# Side-chain changes in a minibinder against an Imperialibacter four helix bundle protein

The target is a four helix bundle protein from Imperialibacter, or possibly one domain of it.

Target sequence: MKHNFEKLNIWQEAVDLAVEVCLEVDNSRNFALKDQLTRSSISVPSNIAEGCERQTPKEFSRFLNISGGSAGEVRTQLIIAKRINQIDESKADSLVDRYRKLSSQIYAFKKKLEV

Starting binder sequence: SEDDEIIEEIKRIIVALLDEAEALFGDPESARRMRRKLERIVAAGDDDDGDDEASRRRRRRRFSELWDLLLEVVNELESLSERLDDRLAKAFSQ

Computed backbone of the complex, before any changes:
């Protein structure tokens, strides 16, 4: 049986995206960019999980806000990675679009906790 | 108490979201099922004193059930919205 946050669609997509980002930059010689992307992409699902474990709407909403911020960081870092040719342009564009959708979903989830 | 205030807040959010589901998607079976779950949790929450460990365990379990239901409701509303968006996108692309 899955843990509470493991059943959430936003957490599942955030994990899938983090895995894809980490694999995509695994062989990058730009260590600073690789380190930034790895940390930011992992932070998205980590903050969803932590917020869920706090078990109050207020705390969950707060951590979802942090998670959304991390998703924005990843999008920015992917755009940079694309422009300096550290990631395939097509893959970067696809990942950016998926993070944009995830950001909207995290925001919508957060807003439902605030009704 | 603070715990009671949080419990009431969670109940209020669940009710508001289930009302939203009804308003946006009719009366989907999932929303009816989740409303029945809420009613069961609320009815079973007639715990007396908080002095013994068994009473505290029952309250913690009930709170956990309520929290899990909130997560289920939010996740289901997202799923319903996503399925609707997909249908609309296909309809407009043809």
């Amino acid at each position: 049986m899955k843990h509470n946050f493991e059943k959430l669609n936003i957490w599942q997509e955030a994990v899938d995206l983090a895995v894809e980002v980490c694999l995509e930059v695994d062989n990058s010689r730009n260590f600073a960019l690789k380190d930034q992307l790895t940390r930011s992409s992992i932070s998205v699902p980590s903050n969803i999980a932590e917020g869920c474990e706090r078990q109050t709407p207020k705390e969950f909403s707060r951590f979802l806000n942090i998670s959304g911020g991390s998703a924005g960081e990843v999008r920015t870092q992917l755009i940079i990675a694309k422009r300096i040719n550290q990631i395939d342009e097509s893959k970067a564009d696809s990942l950016v679009d998926r993070y944009r959708k995830l950001s909207s979903q995290i925001y919508a989830f957060k807003k439902k906790l605030e009704v | 108490s603070e715990d009671d205030e949080i419990i009431e807040e969670i109940k209020r959010i669940i009710v508001a979201l289930l009302d939203e589901a009804e308003a946006l998607f009719g009366d989907p079976e999932s929303a009816r099922r989740m409303r029945r779950k809420l009613e069961r949790i609320v009815a079973a929450g007639d715990d007396d004193d908080g002095d013994d460990e068994a009473s505290r365990r029952r309250r913690r379990r009930r709170f956990s059930e309520l929290w899990d239901l909130l997560l289920e409701v939010v996740n289901e509303l997202e799923s319903l919205s996503e399925r609707l968006d997909d249908r609309l996108a296909k309809a407009f692309s043809q």

All structures and binding changes described here are computed for each variant, not measured.

## 1. I6V

For binding to the target, I6V is predicted to be inconsequential. In the binder's first helix, valine rests against target T56 as isoleucine does, so the extra methyl group appears dispensable. The starting sequence remains the baseline.

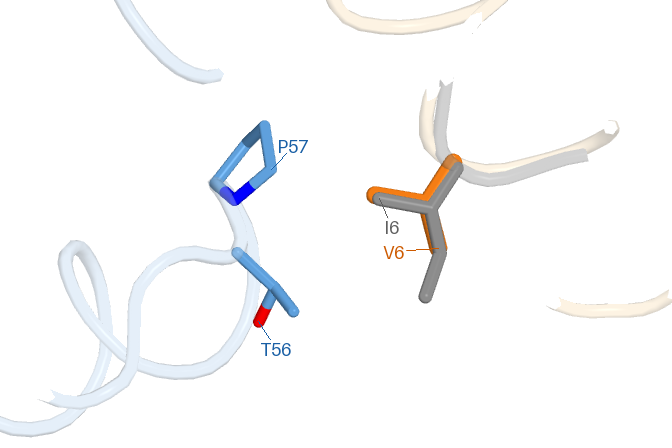
I6V is shown with target T56 and P57, with the old side chain in gray, the new one in orange and target residues in blue. These views use one predicted model apiece and draw its polar contacts as dashes; the description keeps to bonds found in a majority of the models.

## 2. E20M

Applied to the baseline, E20M strongly disfavors predicted binding and is discarded. E20, in the binder's first helix, has no persistent partner on the target, yet the methionine variant cannot be placed reliably. The lost charge may matter, but the contacts do not explain the result.

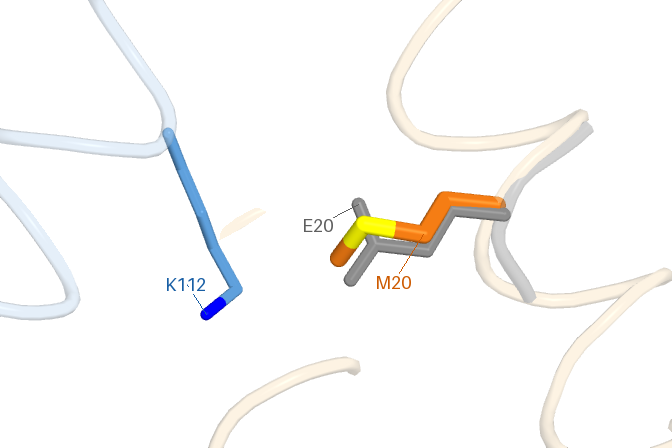
E20M is shown near target K112, with the variant superimposed on the baseline pose.

## 3. E9L

Introducing E9L into the binder greatly decreases its predicted affinity, so the baseline stands. The first-helix glutamate lies against target P57, whereas the leucine variant has no well-defined binding mode. Leucine could in principle pack against proline, which suggests that glutamate supplies something more, perhaps charge or polarity.

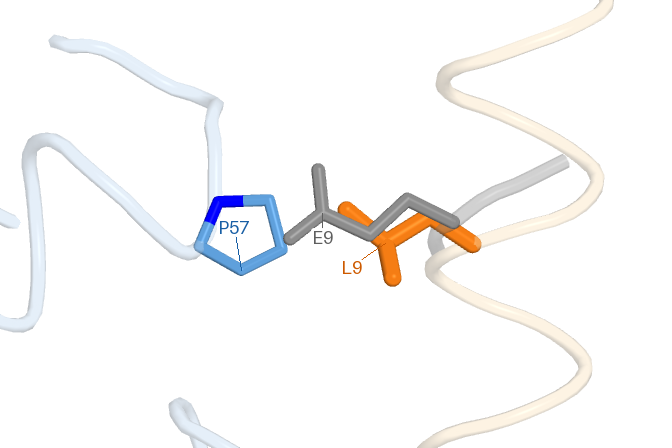
E9L is shown beside target P57.

## 4. L71A

With L71A, modelled binding suffers severely, and leucine is retained. From the binder's third helix, L71 fits against target N4, C52 and F60; with alanine, the arrangement of the complex becomes uncertain. A lone methyl group is probably too small to cover this largely nonpolar patch.

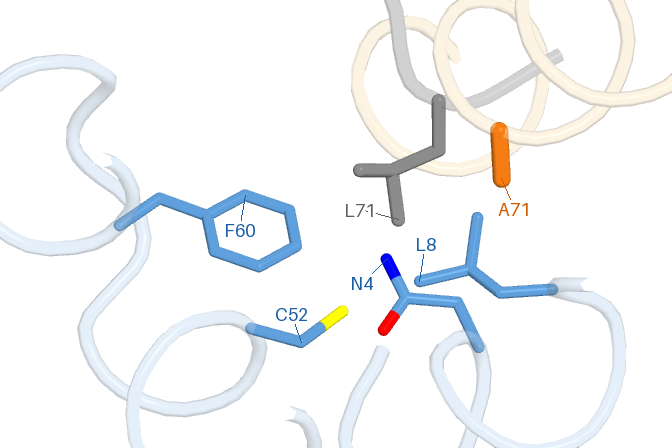
L71A is shown with target N4, L8, C52 and F60.

## 5. E9D

Per the model, E9D probably does not alter affinity, and it is not adopted. The shorter aspartate only grazes target P57, against which glutamate packs. Set beside E9L, this suggests that an acidic group matters more at binder position 9 than close packing does.

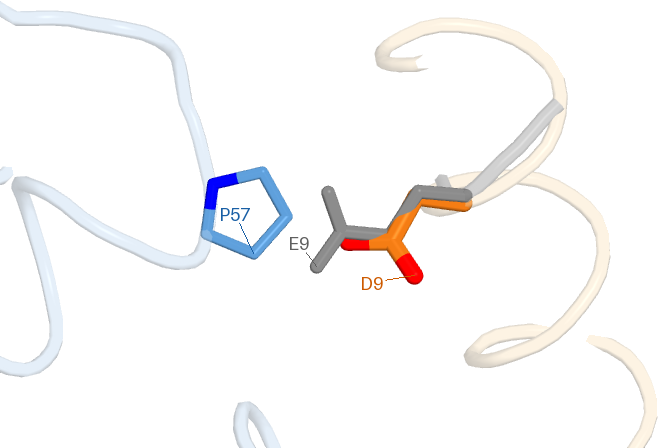
E9D is shown next to target P57.

## 6. E78Y

For binding to the target, E78Y is predicted to be harmful, and it is dropped. In the third helix, glutamate's hydrogen bond to target Q105 gives way to tyrosine packing against target N9, I10 and Q105.

Elsewhere, binder E20 gains a salt bridge to target K112, binder L71 reaches target L8, and binder I13 trades target V115 for L113. However, binder W67 loses its hydrogen bond to the target's C52 backbone and its contact with P57. The bulky ring may unsettle more of the interface than it repays.

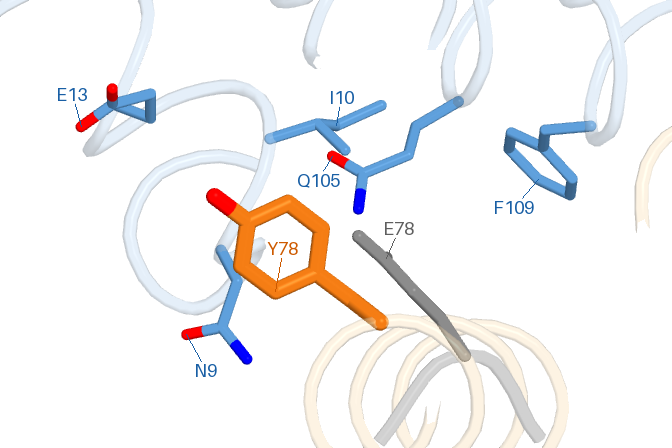
E78Y is shown among target N9, I10, E13, Q105 and F109.

## 7. D68M

Applied to the baseline, D68M heavily disfavors computed binding and is set aside. At this third-helix position, both side chains merely brush target N4, so the contacts offer no explanation for the loss.

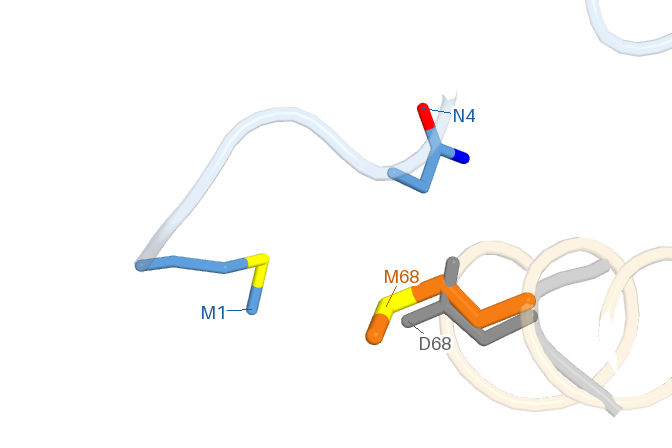
D68M is shown with target M1 and N4.

## 8. S81E

Introducing S81E into the binder increases its predicted affinity. Serine makes no lasting contact from this part of the third helix, whereas glutamate forms a salt bridge with target K112. Its greater reach and complementary charge probably account for the gain. This design becomes the baseline.

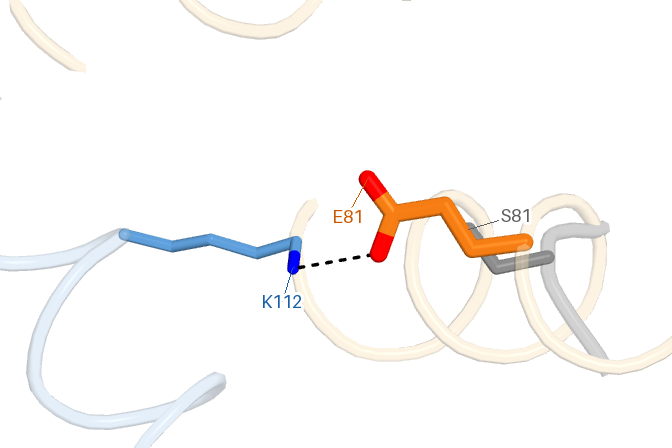
S81E is shown beside target K112.

## 9. D68S

With D68S, predicted binding suffers greatly, and aspartate stays. In the current baseline, binder D68 hydrogen-bonds to target N4, while serine finds no stable partner. The binder shifts, and its R12 and I13 lose their respective backbone hydrogen bond and packing with target V115. Since methionine also fares badly here, the carboxylate may help to orient the binder.

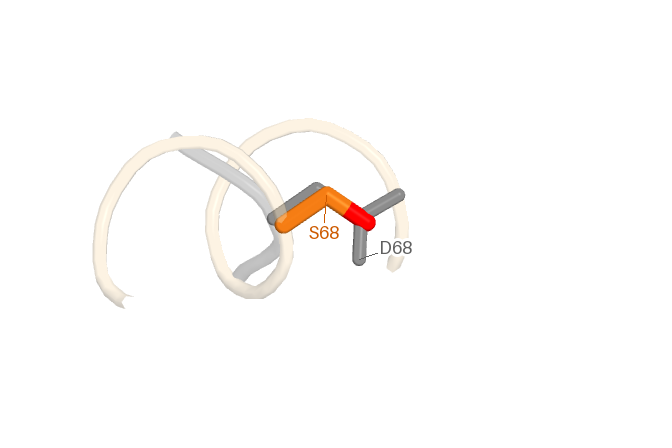
D68S is shown with the baseline binder superimposed on the new pose.

## 10. R59K

Per the model, R59K probably leaves affinity as it is, and the baseline stands. Neither side chain engages the target consistently from this third-helix site, and the positive charge is preserved.

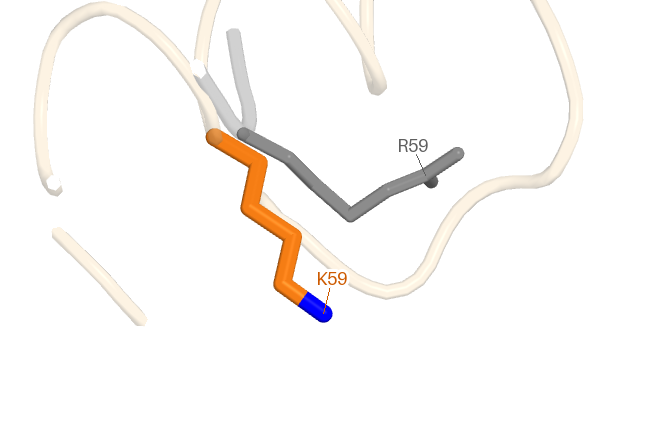
R59K is shown with no target residue close enough to draw.

## 11. L77I

For binding to the target, L77I is computed to make little difference and is not kept. Both isomers lie against target K112 from the third helix, and either seems able to complement the hydrocarbon part of the lysine.

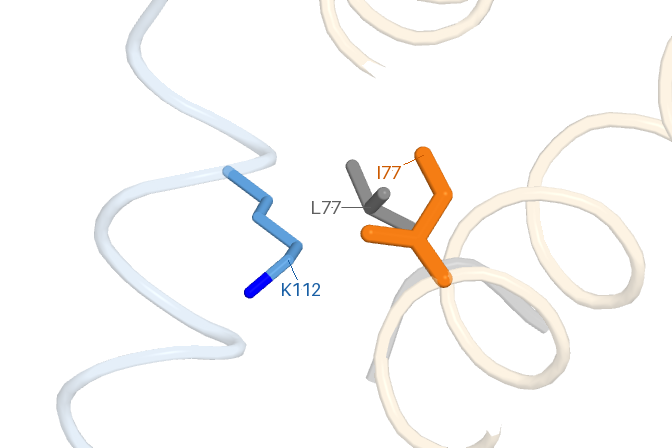
L77I is shown next to target K112.

## 12. E9L

Applied to the baseline that now carries S81E, E9L disfavors predicted binding and is again rejected. Leucine keeps only a marginal version of glutamate's contact with target P57. Binder I6 loses target T56, and binder R12 loses its hydrogen bond to the target's V115 backbone. New packing of binder A16 against V115, and hydrogen bonds from binder E78 to target N9 and Q105, apparently do not compensate.

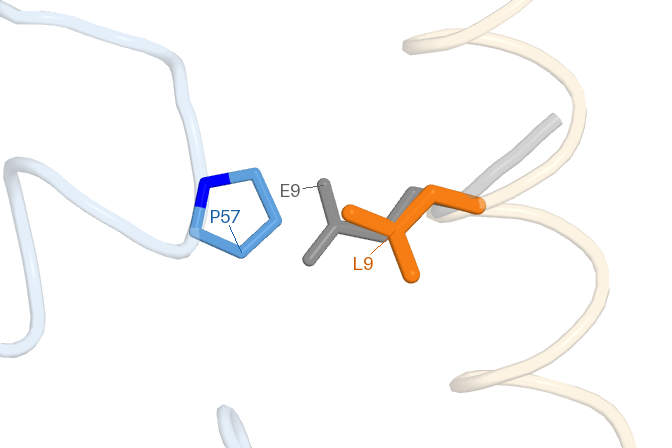
E9L is shown with target P57.

## 13. L71T

Introducing L71T into the binder sharply decreases its expected affinity, so leucine remains. Its packing against target N4, C52 and F60 gives way to a complex that cannot be modelled with confidence. Threonine, like alanine, is shorter and less hydrophobic than leucine, supporting a need for nonpolar bulk here.

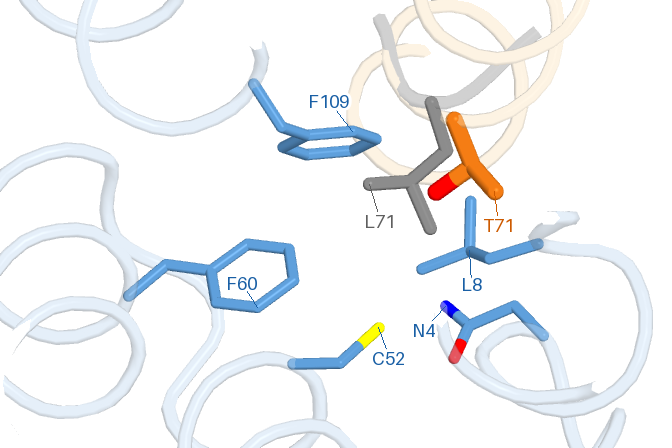
L71T is shown superimposed on the baseline pose, with target N4, L8, C52, F60 and F109.

## 14. A16E

With A16E, modelled binding is essentially unaffected, and the change is not carried forward. Alanine in the first helix scarcely reaches target V115, while glutamate packs against it. The added contact may bring little because a valine side chain offers no partner for a charge.

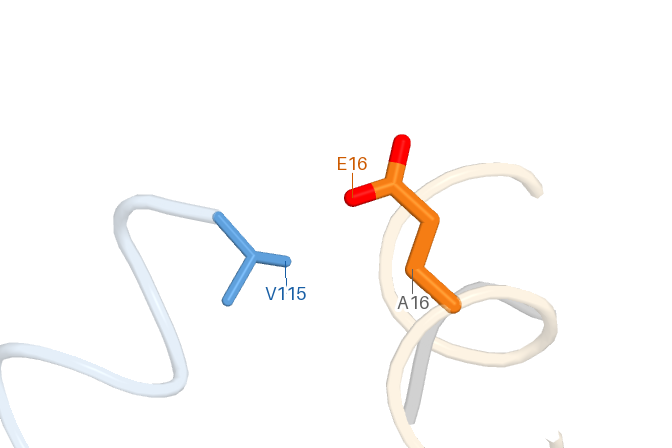
A16E is shown beside target V115.

## 15. E78V

Per the model, E78V probably boosts affinity. In the baseline, glutamate only skims target N9, I10, Q105, F109 and K112, whereas valine settles against target A108 and F109. A compact nonpolar group seems to suit this hydrophobic surface better than charged glutamate or bulky tyrosine.

Binder E20 also gains a salt bridge to target K112, and binder E82 a hydrogen bond to target Q105. Binder D68 and S79 lose their hydrogen bonds to target N4 and N9, respectively, so the N4 bond alone is unlikely to explain the sensitivity of D68. This design becomes the baseline.

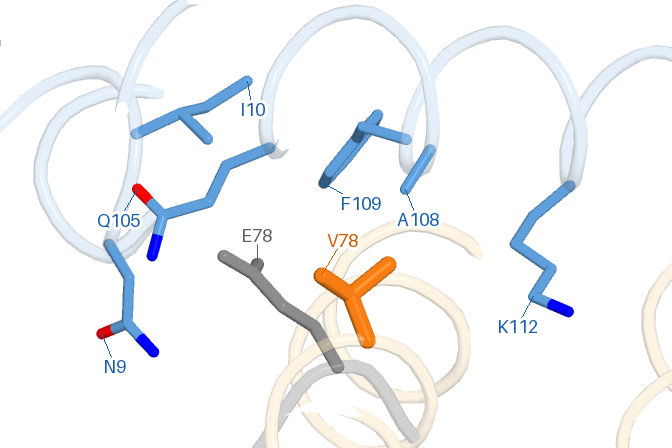
E78V is shown among target N9, I10, Q105, A108, F109 and K112.

## 16. V74I

Applied to the baseline, V74I is neutral for predicted binding and is not adopted. In the third helix, isoleucine keeps valine's contacts with target F109 and K112 and adds L113. Meanwhile, binder L70 loses target L113 and binder V78 loses target F109, so the extra bulk seems only to redistribute the packing.

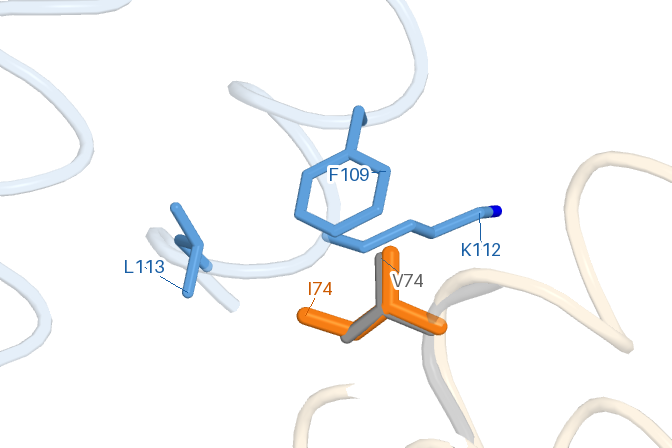
V74I is shown with target F109, K112 and L113.

## 17. F63H

Introducing F63H into the binder leaves its computed affinity about the same, and phenylalanine stays. Both rings rest on target Q55 from the third helix, and histidine adds a hydrogen bond to that residue's backbone. Binder V78 loses contact with target F109, which may offset the new bond, as may the cost of stripping water from histidine.

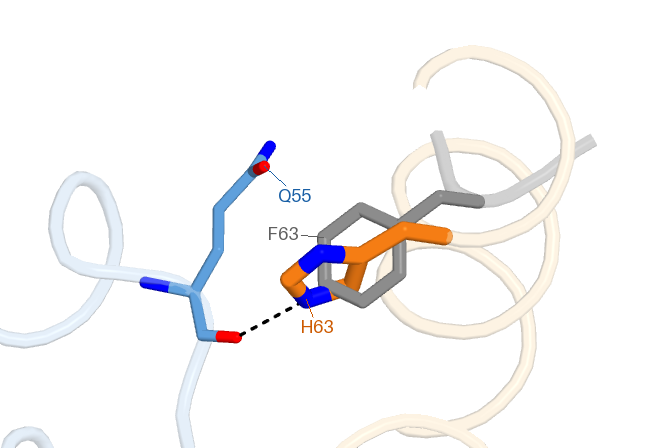
F63H is shown next to target Q55.

## 18. L17N

With L17N, predicted binding is largely unaffected, and the baseline stands. Leucine in the first helix contacts target K112 and V115; asparagine gives up V115 but stays against K112 and hydrogen-bonds to its backbone. Binder I13, A16 and V78 gain packing with target L113, V115 and K112, respectively, plausibly balancing the loss.

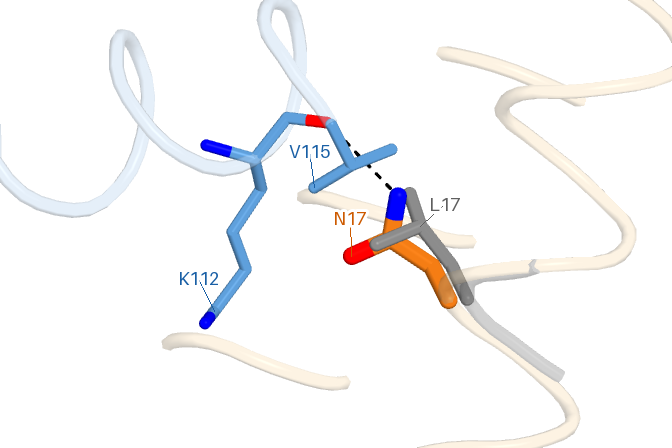
L17N is shown with target K112 and V115.

## What the target asks of a binder

The best design overall carries S81E and E78V. It is predicted to bind better than the starting design, and its interface is modelled with confidence.

Final binder sequence: SEDDEIIEEIKRIIVALLDEAEALFGDPESARRMRRKLERIVAAGDDDDGDDEASRRRRRRRFSELWDLLLEVVNELVSLEERLDDRLAKAFSQ

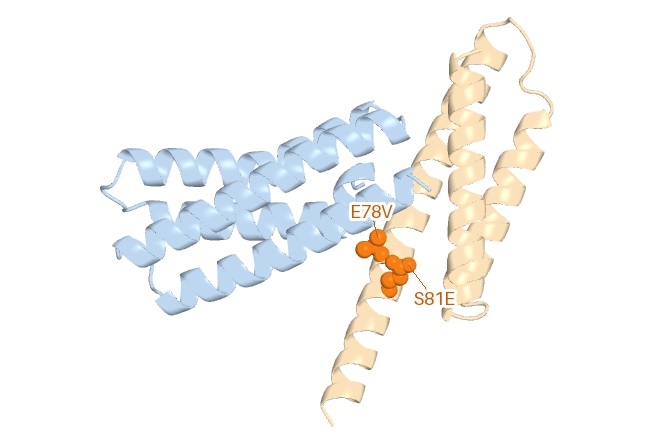
The whole final complex is shown with the target in pale blue, the binder in pale orange and the E78V and S81E side chains as orange spheres.

The predictions favor a largely nonpolar face on the binder's third helix. Binder W67 and L71 cover the target surface around C52 and F60, while binder L70, V74, L77 and V78 meet the patch formed by target A108, F109, K112 and L113. Position 71 appears to need the bulk of leucine, and position 78 does best with compact valine. W67 contacts the target broadly, although no design tests its replacement.

Around this face, the predictions favor acidic side chains within reach of target lysines: binder E81 and E20 pair with K112, and binder E82 with K101. They also favor keeping acids at binder position 68 and at position 9, where the first helix meets target P57, although the reasons are less clear.

The changes tried at binder positions 6, 16, 17, 59, 63, 74 and 77 are tolerated without predicted gain, even where they add a contact. The predictions argue against a small side chain at 71, tyrosine at 78, and removal of the negative charge at 9, 20 or 68.